# Fitting a minibinder to a STAS domain

How do you cover a greasy patch of protein without stranding the polar groups in and around it? That was the problem posed by our target, a STAS domain-containing protein from Brevundimonas. Its largely helical site mixed leucines, alanines and phenylalanines with charged side chains and exposed backbone, which give up water at a cost unless they find new partners.

Here is the target: MSENLIVNGTLLLPPVLDLRSAADVKAAFLSARGQALRVDASAVERLGGLGLQILLSAVRTWQAHGQDLTFVNVSEALSDQWLGFGASPDDLIMQDAA

And here is the starting binder, 90 residues long: MARRRRLSEEEERRFKREAKRFYKALGYDEEAEEYASEVVDLMSDFYWSVPMVVNALRWEVKRRRRYPPKDERRRRALREFLEFVRALAR

This is the structural model for those sequences.
């Protein structure tokens, strides 16, 4: 049973994006497929690998649908964790292993 | 190039088995099967690519503060799984 993370067309990401939230976040993205979606990332404190995959997969899925997926209010913690790995939000390929 | 949202049944079984080994190497033990299942379910329901999955697995290692793993056996297991995922593109 997933809680509804979508309010007024905006998906509110939970503070921890890992196994504990994976089912709820995935369900929210699936329920909003086929329409433009705004994702509020202001609360995000920690990003796990499963959370990373969910976000990247959502980007690709919306792209394949031809629908807009927009991240707003990206927290410093989320931004830092992307950059700290040597990648930007748009740099999804294995940069750190080379 | 993102190709498929879905794996074949055989690919899913193999991926799940290898992912379980990966998460056990990270120290998840009891949670390893749940993690593996969630990854497979995500790949079935969403678009995905090998780089996306590999990057996510690397982040999981970093998040658990086990990168690089302390012992050689764990390091080898993690590297082998990442190579296995890369091979799925072939």
């Amino acid at each position: 049973m997933s809680e509804n993370l979508i309010v007024n067309g905006t998906l509110l990401l939970p503070p921890v994006l890992d196994l504990r939230s994976a089912a709820d976040v995935k369900a929210a993205f699936l329920s909003a497929r086929g329409q433009a979606l705004r994702v509020d990332a202001s609360a995000v404190e920690r990003l796990g690998g499963l959370g990373l995959q969910i976000l990247l997969s959502a980007v690709r899925t919306w792209q394949a649908h031809g629908q807009d997926l927009t991240f707003v209010n990206v927290s410093e913690a989320l931004s830092d964790q992307w950059l700290g790995f040597g990648a930007s939000p748009d740099d999804l390929i294995m940069q750190d292993a080379a | 190039m993102a190709r498929r949202r879905r794996l074949s049944e055989e690919e899913e079984r193999r991926f799940k088995r290898e992912a379980k080994r990966f998460y056990k190497a990270l120290g998840y033990d009891e949670e390893a099967e749940e993690y593996a299942s969630e990854v497979v379910d995500l790949m079935s329901d969403f678009y995905w690519s090998v780089p996306m999955v590999v990057n996510a697995l690397r982040w999981e290692v970093k998040r658990r503060r086990r990168y690089p793993p302390k012992d050689e056996r764990r390091r080898r297991a993690l590297r082998e799984f990442l190579e296995f995922v890369r091979a799925l593109a072939r």

All structures and binding effects were computed, and none was measured. At each step, a script made one substitution in the best design so far, which I'll call the parent.

## Step 1: W48Q

We begin in a binder loop, where W48, which had no steady contact with the target, became glutamine. The computed result was much weaker binding. The binder could no longer be placed with confidence, and the contacts don't tell us why.

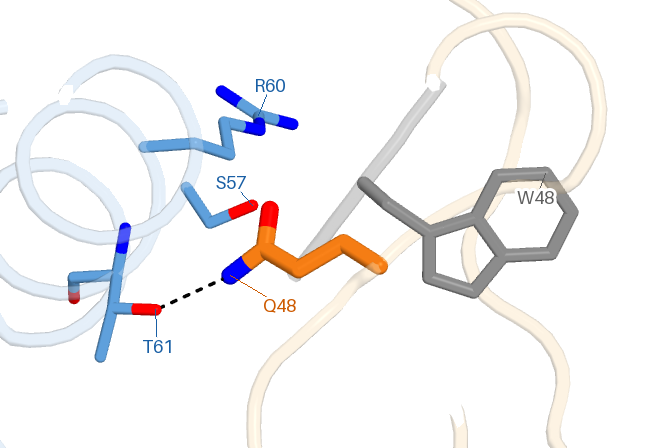
W48Q near target S57, R60 and T61, with the old side chain gray, the new one orange and target residues blue. Each close-up shows one of several predicted models, with close polar atoms joined by dashes; a bond that most other predictions lack is treated as absent in the text.

## Step 2: Y35R

In the binder's second helix, Y35 lay against target L19 and L50. Arginine here likely made for a far looser binder than the parent. No reliable arrangement of the complex emerged; perhaps a charged chain was a poor substitute for a ring against those leucines.

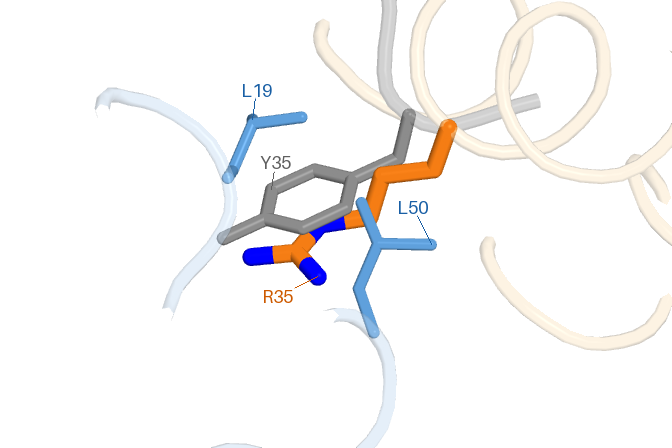
Y35R beside target L19 and L50.

## Step 3: L42M

Further along that helix, L42 touched target K26, Q53 and I54. Put simply, methionine was predicted to make the binder stick much less tightly. Its placement became uncertain, so I can only suggest that this spot preferred a branched side chain to a flexible, linear one.

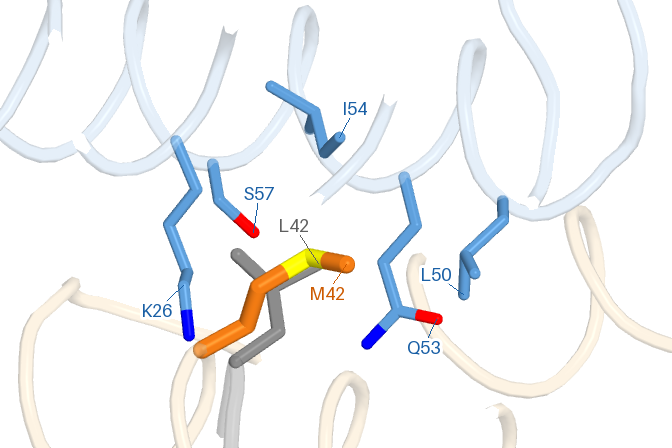
L42M among target K26, L50, Q53, I54 and S57.

## Step 4: D45T

The binder's D45, also in the second helix, rested on target L30 and made a backbone hydrogen bond to target R33. For threonine, the calculation gave much weaker binding. There was no dependable structure to inspect, though losing a negative charge near target K26 and R33 may have mattered.

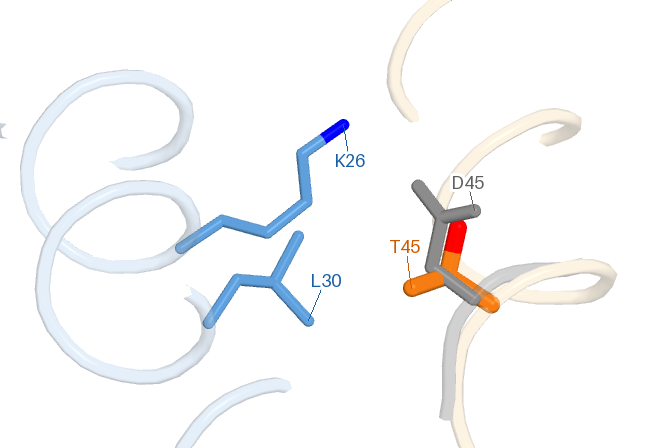
D45T beside target K26 and L30.

## Step 5: R86L

In the binder's fourth helix, R86 had no lasting contact with the target. Leucine likely loosened binding a great deal. Again the complex was uncertain, with no direct contact to explain it. Such different substitutions all having this effect suggests that the starting prediction was fragile.

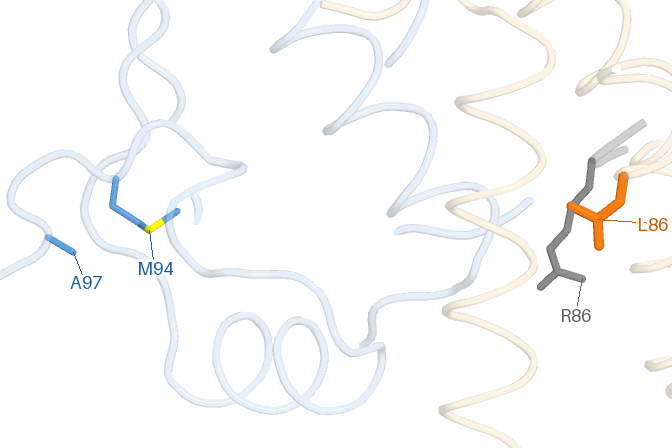
R86L with target M94 and A97.

## Step 6: L42I

The parent was still the starting design when L42, lying against target K26, Q53 and I54, became isoleucine. In the prediction, this made the binder stick far more tightly, and it became the new parent.

I42 kept target Q53 and I54 but left K26, which now formed a salt bridge with binder D45. Binder V39 gained a backbone hydrogen bond to target Q53. In exchange, the backbone bonds from binder D45 and Y47 to target R33 and S57 went, as did binder A56's contact with target G49. Moving the branch closer to the backbone may have let the whole helix settle better.

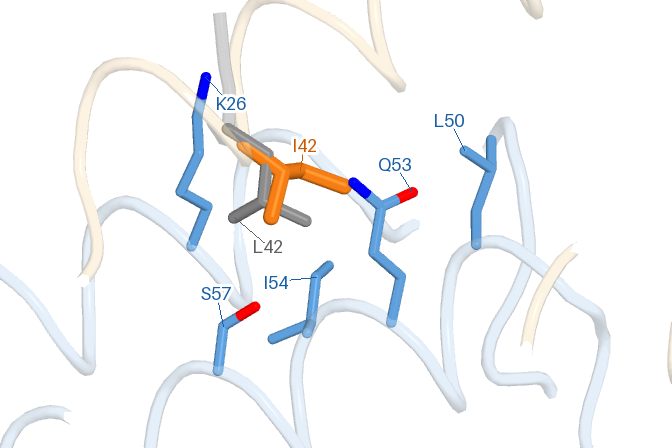
L42I among target K26, L50, Q53, I54 and S57.

## Step 7: Y35V

In this parent, binder Y35 hydrogen-bonded to target D18 and leaned on D18, L19 and L50. With valine, computed binding was much weaker. V35 reached only L19, and binder V39 lost its bond to target Q53. Valine was presumably too short to span this patch.

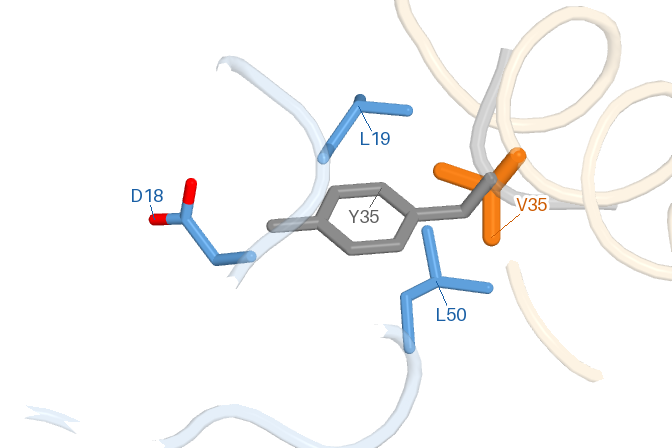
Y35V beside target D18, L19 and L50.

## Step 8: E38M

One helical turn on, binder E38 sat against target A22 and L50. Methionine likely made a tighter binder than the parent, and it was carried forward alongside I42.

M38 kept those contacts and added target A23 and K26, while binder E31 gained a salt bridge to target R20. The glutamate had paired with K26 in the starting design, but no longer did after L42I. An uncharged, flexible chain probably suited this largely hydrocarbon surface better than an unpaired acid.

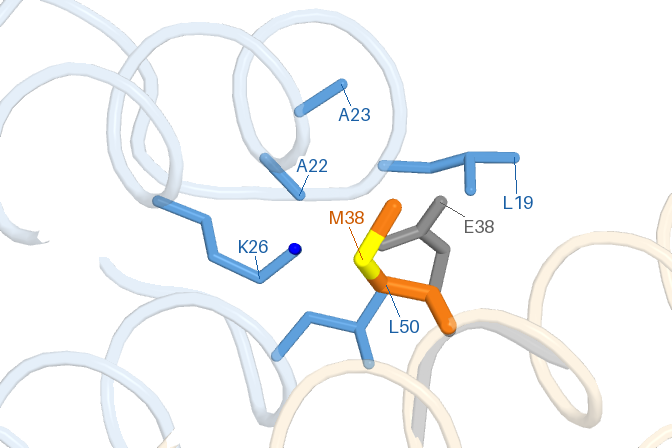
E38M among target L19, A22, A23, K26 and L50.

## Step 9: E34R

On the same helix, E34 touched target L19, and arginine reversed its charge. The binder was predicted to stick about as before, so the parent stayed. R34 also touched L19, suggesting that this contact relied on the carbon stem both residues offer.

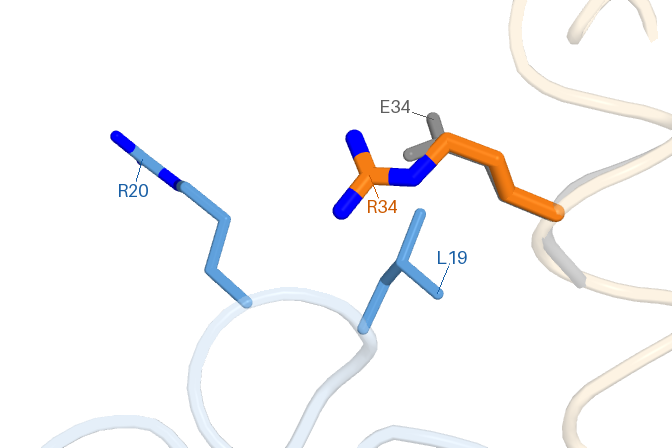
E34R near target L19 and R20.

## Step 10: N55R

Over in the binder's third helix, N55 rested on target F85. Computed binding with arginine was essentially unaltered, and the substitution was not kept. R55 lay against target L56 instead; binder W59 gained packing against target L47, while binder K62 lost its hydrogen bond to target G84. The gains and losses may have cancelled.

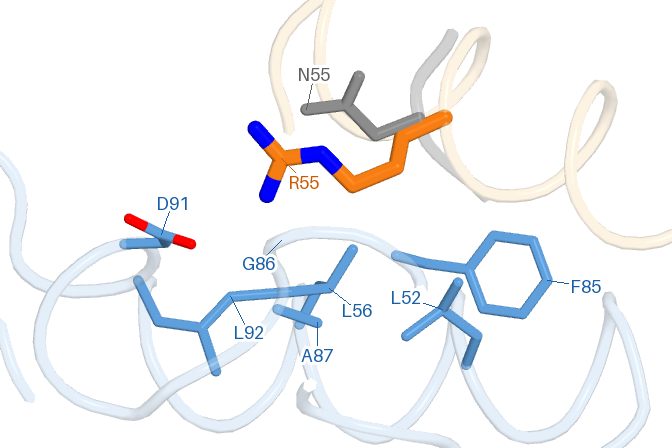
N55R with target residues including L52, L56, F85 and L92.

## Step 11: D45G

By now, binder D45 paired with target K26 and touched target L30. Glycine likely made the binder far looser than its parent. G45 made a backbone hydrogen bond to target R33, but both earlier contacts vanished, as did binder E31's bridge to target R20. Like threonine, glycine lacks the charge and is a poor helix former; either could have contributed.

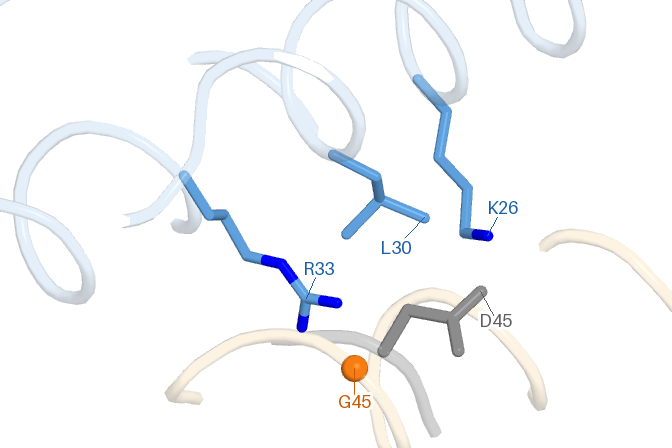
D45G near target K26, L30 and R33.

## Step 12: Y47V

The binder's loop residue Y47 spread across target R60, T61, A64 and H65, with a backbone hydrogen bond to T61. With valine, the modelled binder held on about as well, and the parent was retained. V47 gave up A64 and H65 but preserved the rest, so the ring's extra reach apparently added little.

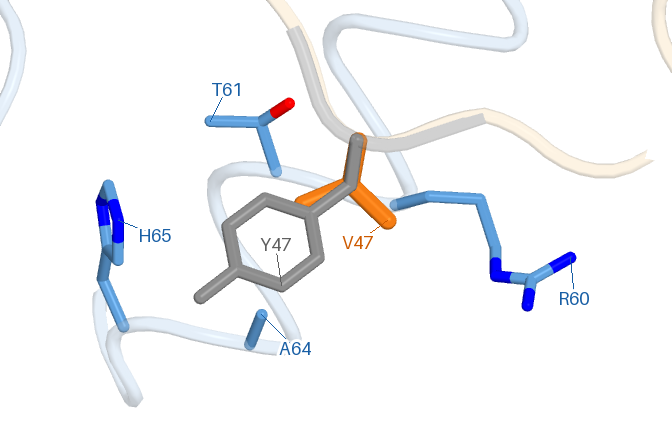
Y47V beside target R60, T61, A64 and H65.

## Step 13: Y35R

Now we revisit arginine at binder position 35, with I42 and M38 in place and the tyrosine contacting target D18, L19 and L50. The calculation gave weaker binding. This time the complex could be modelled, and R35 formed a salt bridge to D18 while touching both leucines. That pairing apparently could not make up for the flat, rigid ring.

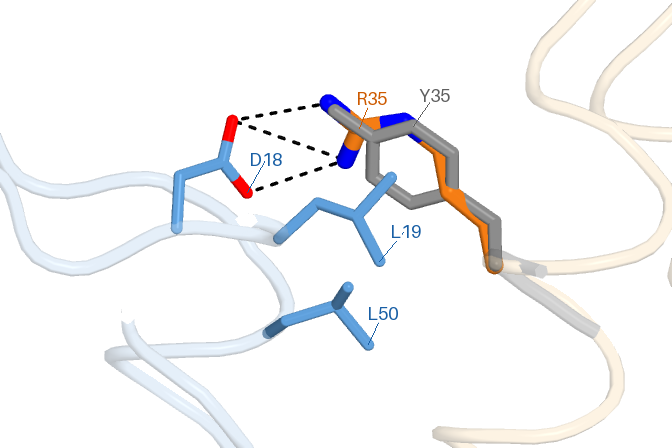
Y35R beside target D18, L19 and L50.

## Step 14: Y23F

In the binder's first helix, Y23 only grazed target L50. Removing its hydroxyl to give phenylalanine likely made a looser binder. F23 had no steady target contact, and binder Y35 lost its hold on target D18. A close approach between like charges, binder E60 and target D18, also disappeared, evidently without compensating. The hydroxyl may have helped position its neighbours.

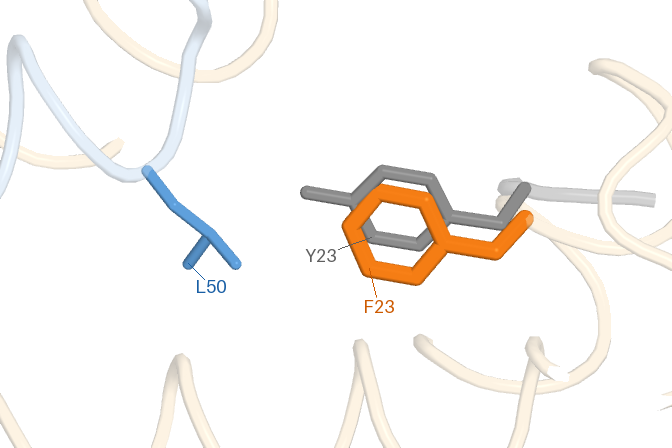
Y23F near target L50.

## Step 15: K62R

From the third helix, binder K62 hydrogen-bonded to the backbone of target G84. Arginine was predicted to leave the grip much as it was, and was not adopted. R62 made the same bond, suggesting that either long donor would serve. Binder E31's bridge to target R20 was lost at little apparent cost.

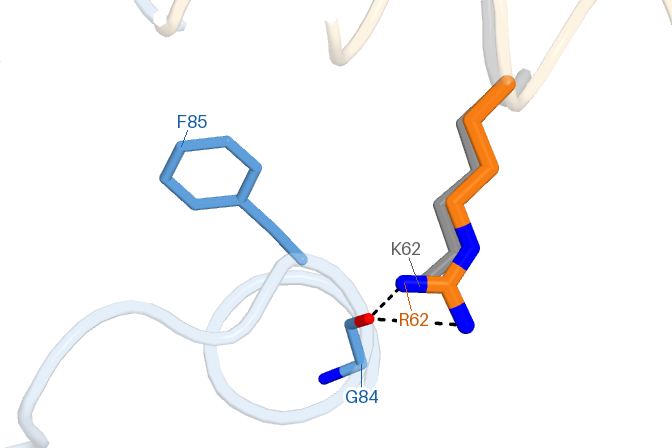
K62R beside target G84 and F85.

## Step 16: V39Y

Back in the second helix, binder V39 had a backbone hydrogen bond to target Q53. For tyrosine, computed binding was weaker. Y39 touched target L50 and Q53 and bonded to the L50 backbone, but binder M38, I42 and E31 lost target K26, Q53 and R20, respectively. The ring probably made room for itself at their expense.

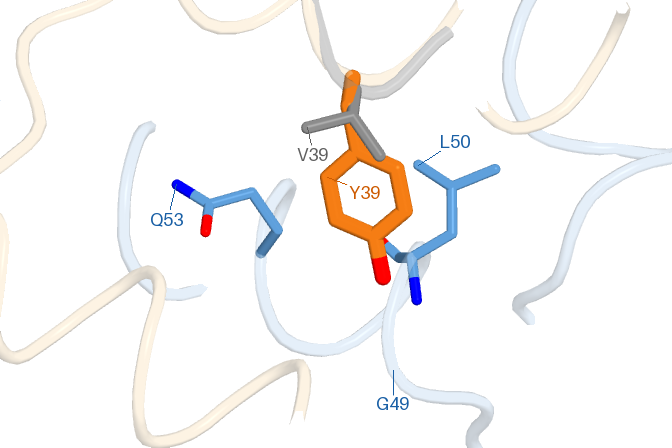
V39Y beside target G49, L50 and Q53.

## Step 17: K62S

Serine then replaced binder K62, the hydrogen-bond partner of target G84. The binder was likely looser than the parent. S62 made no steady target contact. Serine can donate a hydrogen bond, but it presumably lacked the reach of lysine or arginine.

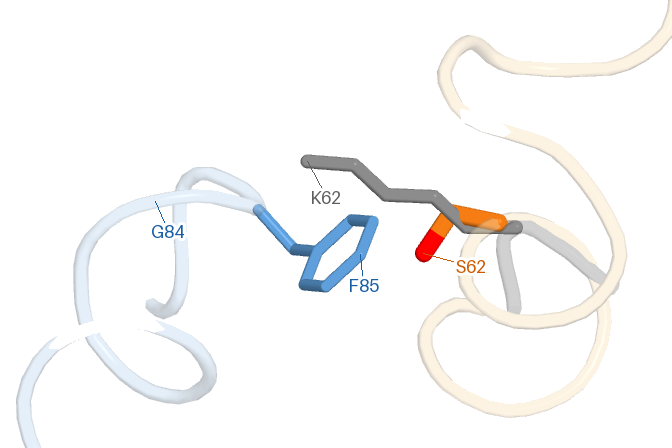
K62S near target G84 and F85.

## Step 18: M38Y

Binder M38 nestled against target A22, A23, K26 and L50. Put simply, tyrosine was predicted to make the binder stick far less tightly. Y38 traded K26 for target L19, while binder Y35 lost target D18 and binder E31 lost target R20. A rigid ring may have crowded a space that methionine could bend to fit.

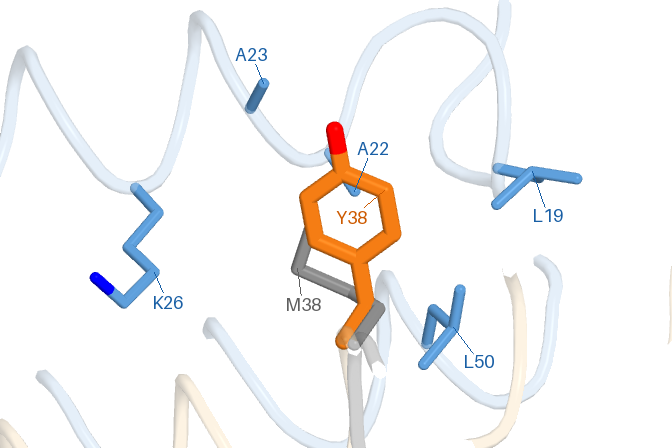
M38Y among target L19, A22, A23, K26 and L50.

## The design with L42I and E38M

The best design carried L42I and E38M. Its interface was confidently modelled, and its predicted binding was far better than at the start.

Its sequence was: MARRRRLSEEEERRFKREAKRFYKALGYDEEAEEYASMVVDIMSDFYWSVPMVVNALRWEVKRRRRYPPKDERRRRALREFLEFVRALAR

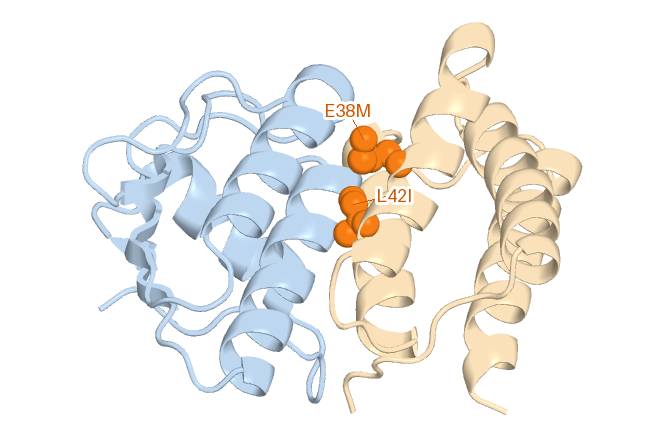
The final complex, with the target pale blue, the binder pale orange and the side chains from L42I and E38M as orange spheres.

So what did this target want? Along the binder's second helix, the predictions favored closely fitted hydrophobic shapes: isoleucine at 42 against target Q53 and I54, methionine at 38 over target A22, A23, K26 and L50, and compact valine at 39. They favored polar partners on either side, with tyrosine at 35 spanning target D18, L19 and L50, and aspartate at 45 facing target K26.

Elsewhere, they favored a long donor, lysine or arginine, at binder position 62 to reach the backbone of target G84, and tyrosine over phenylalanine at 23. Binder F46, M52 and W59 covered more of the hydrophobic surface, though their importance went untested. Positions 34, 47 and 55 each tolerated the one alternative tried.

The predictions argued against tyrosine's bulk at binder positions 38 and 39, methionine at 42, arginine at 35, short side chains at 35 or 62, and removing the acid at 45. They also urged care with residues that had no steady target contact: in the starting design, substituting binder W48 or R86 was enough to unsettle the whole modelled complex.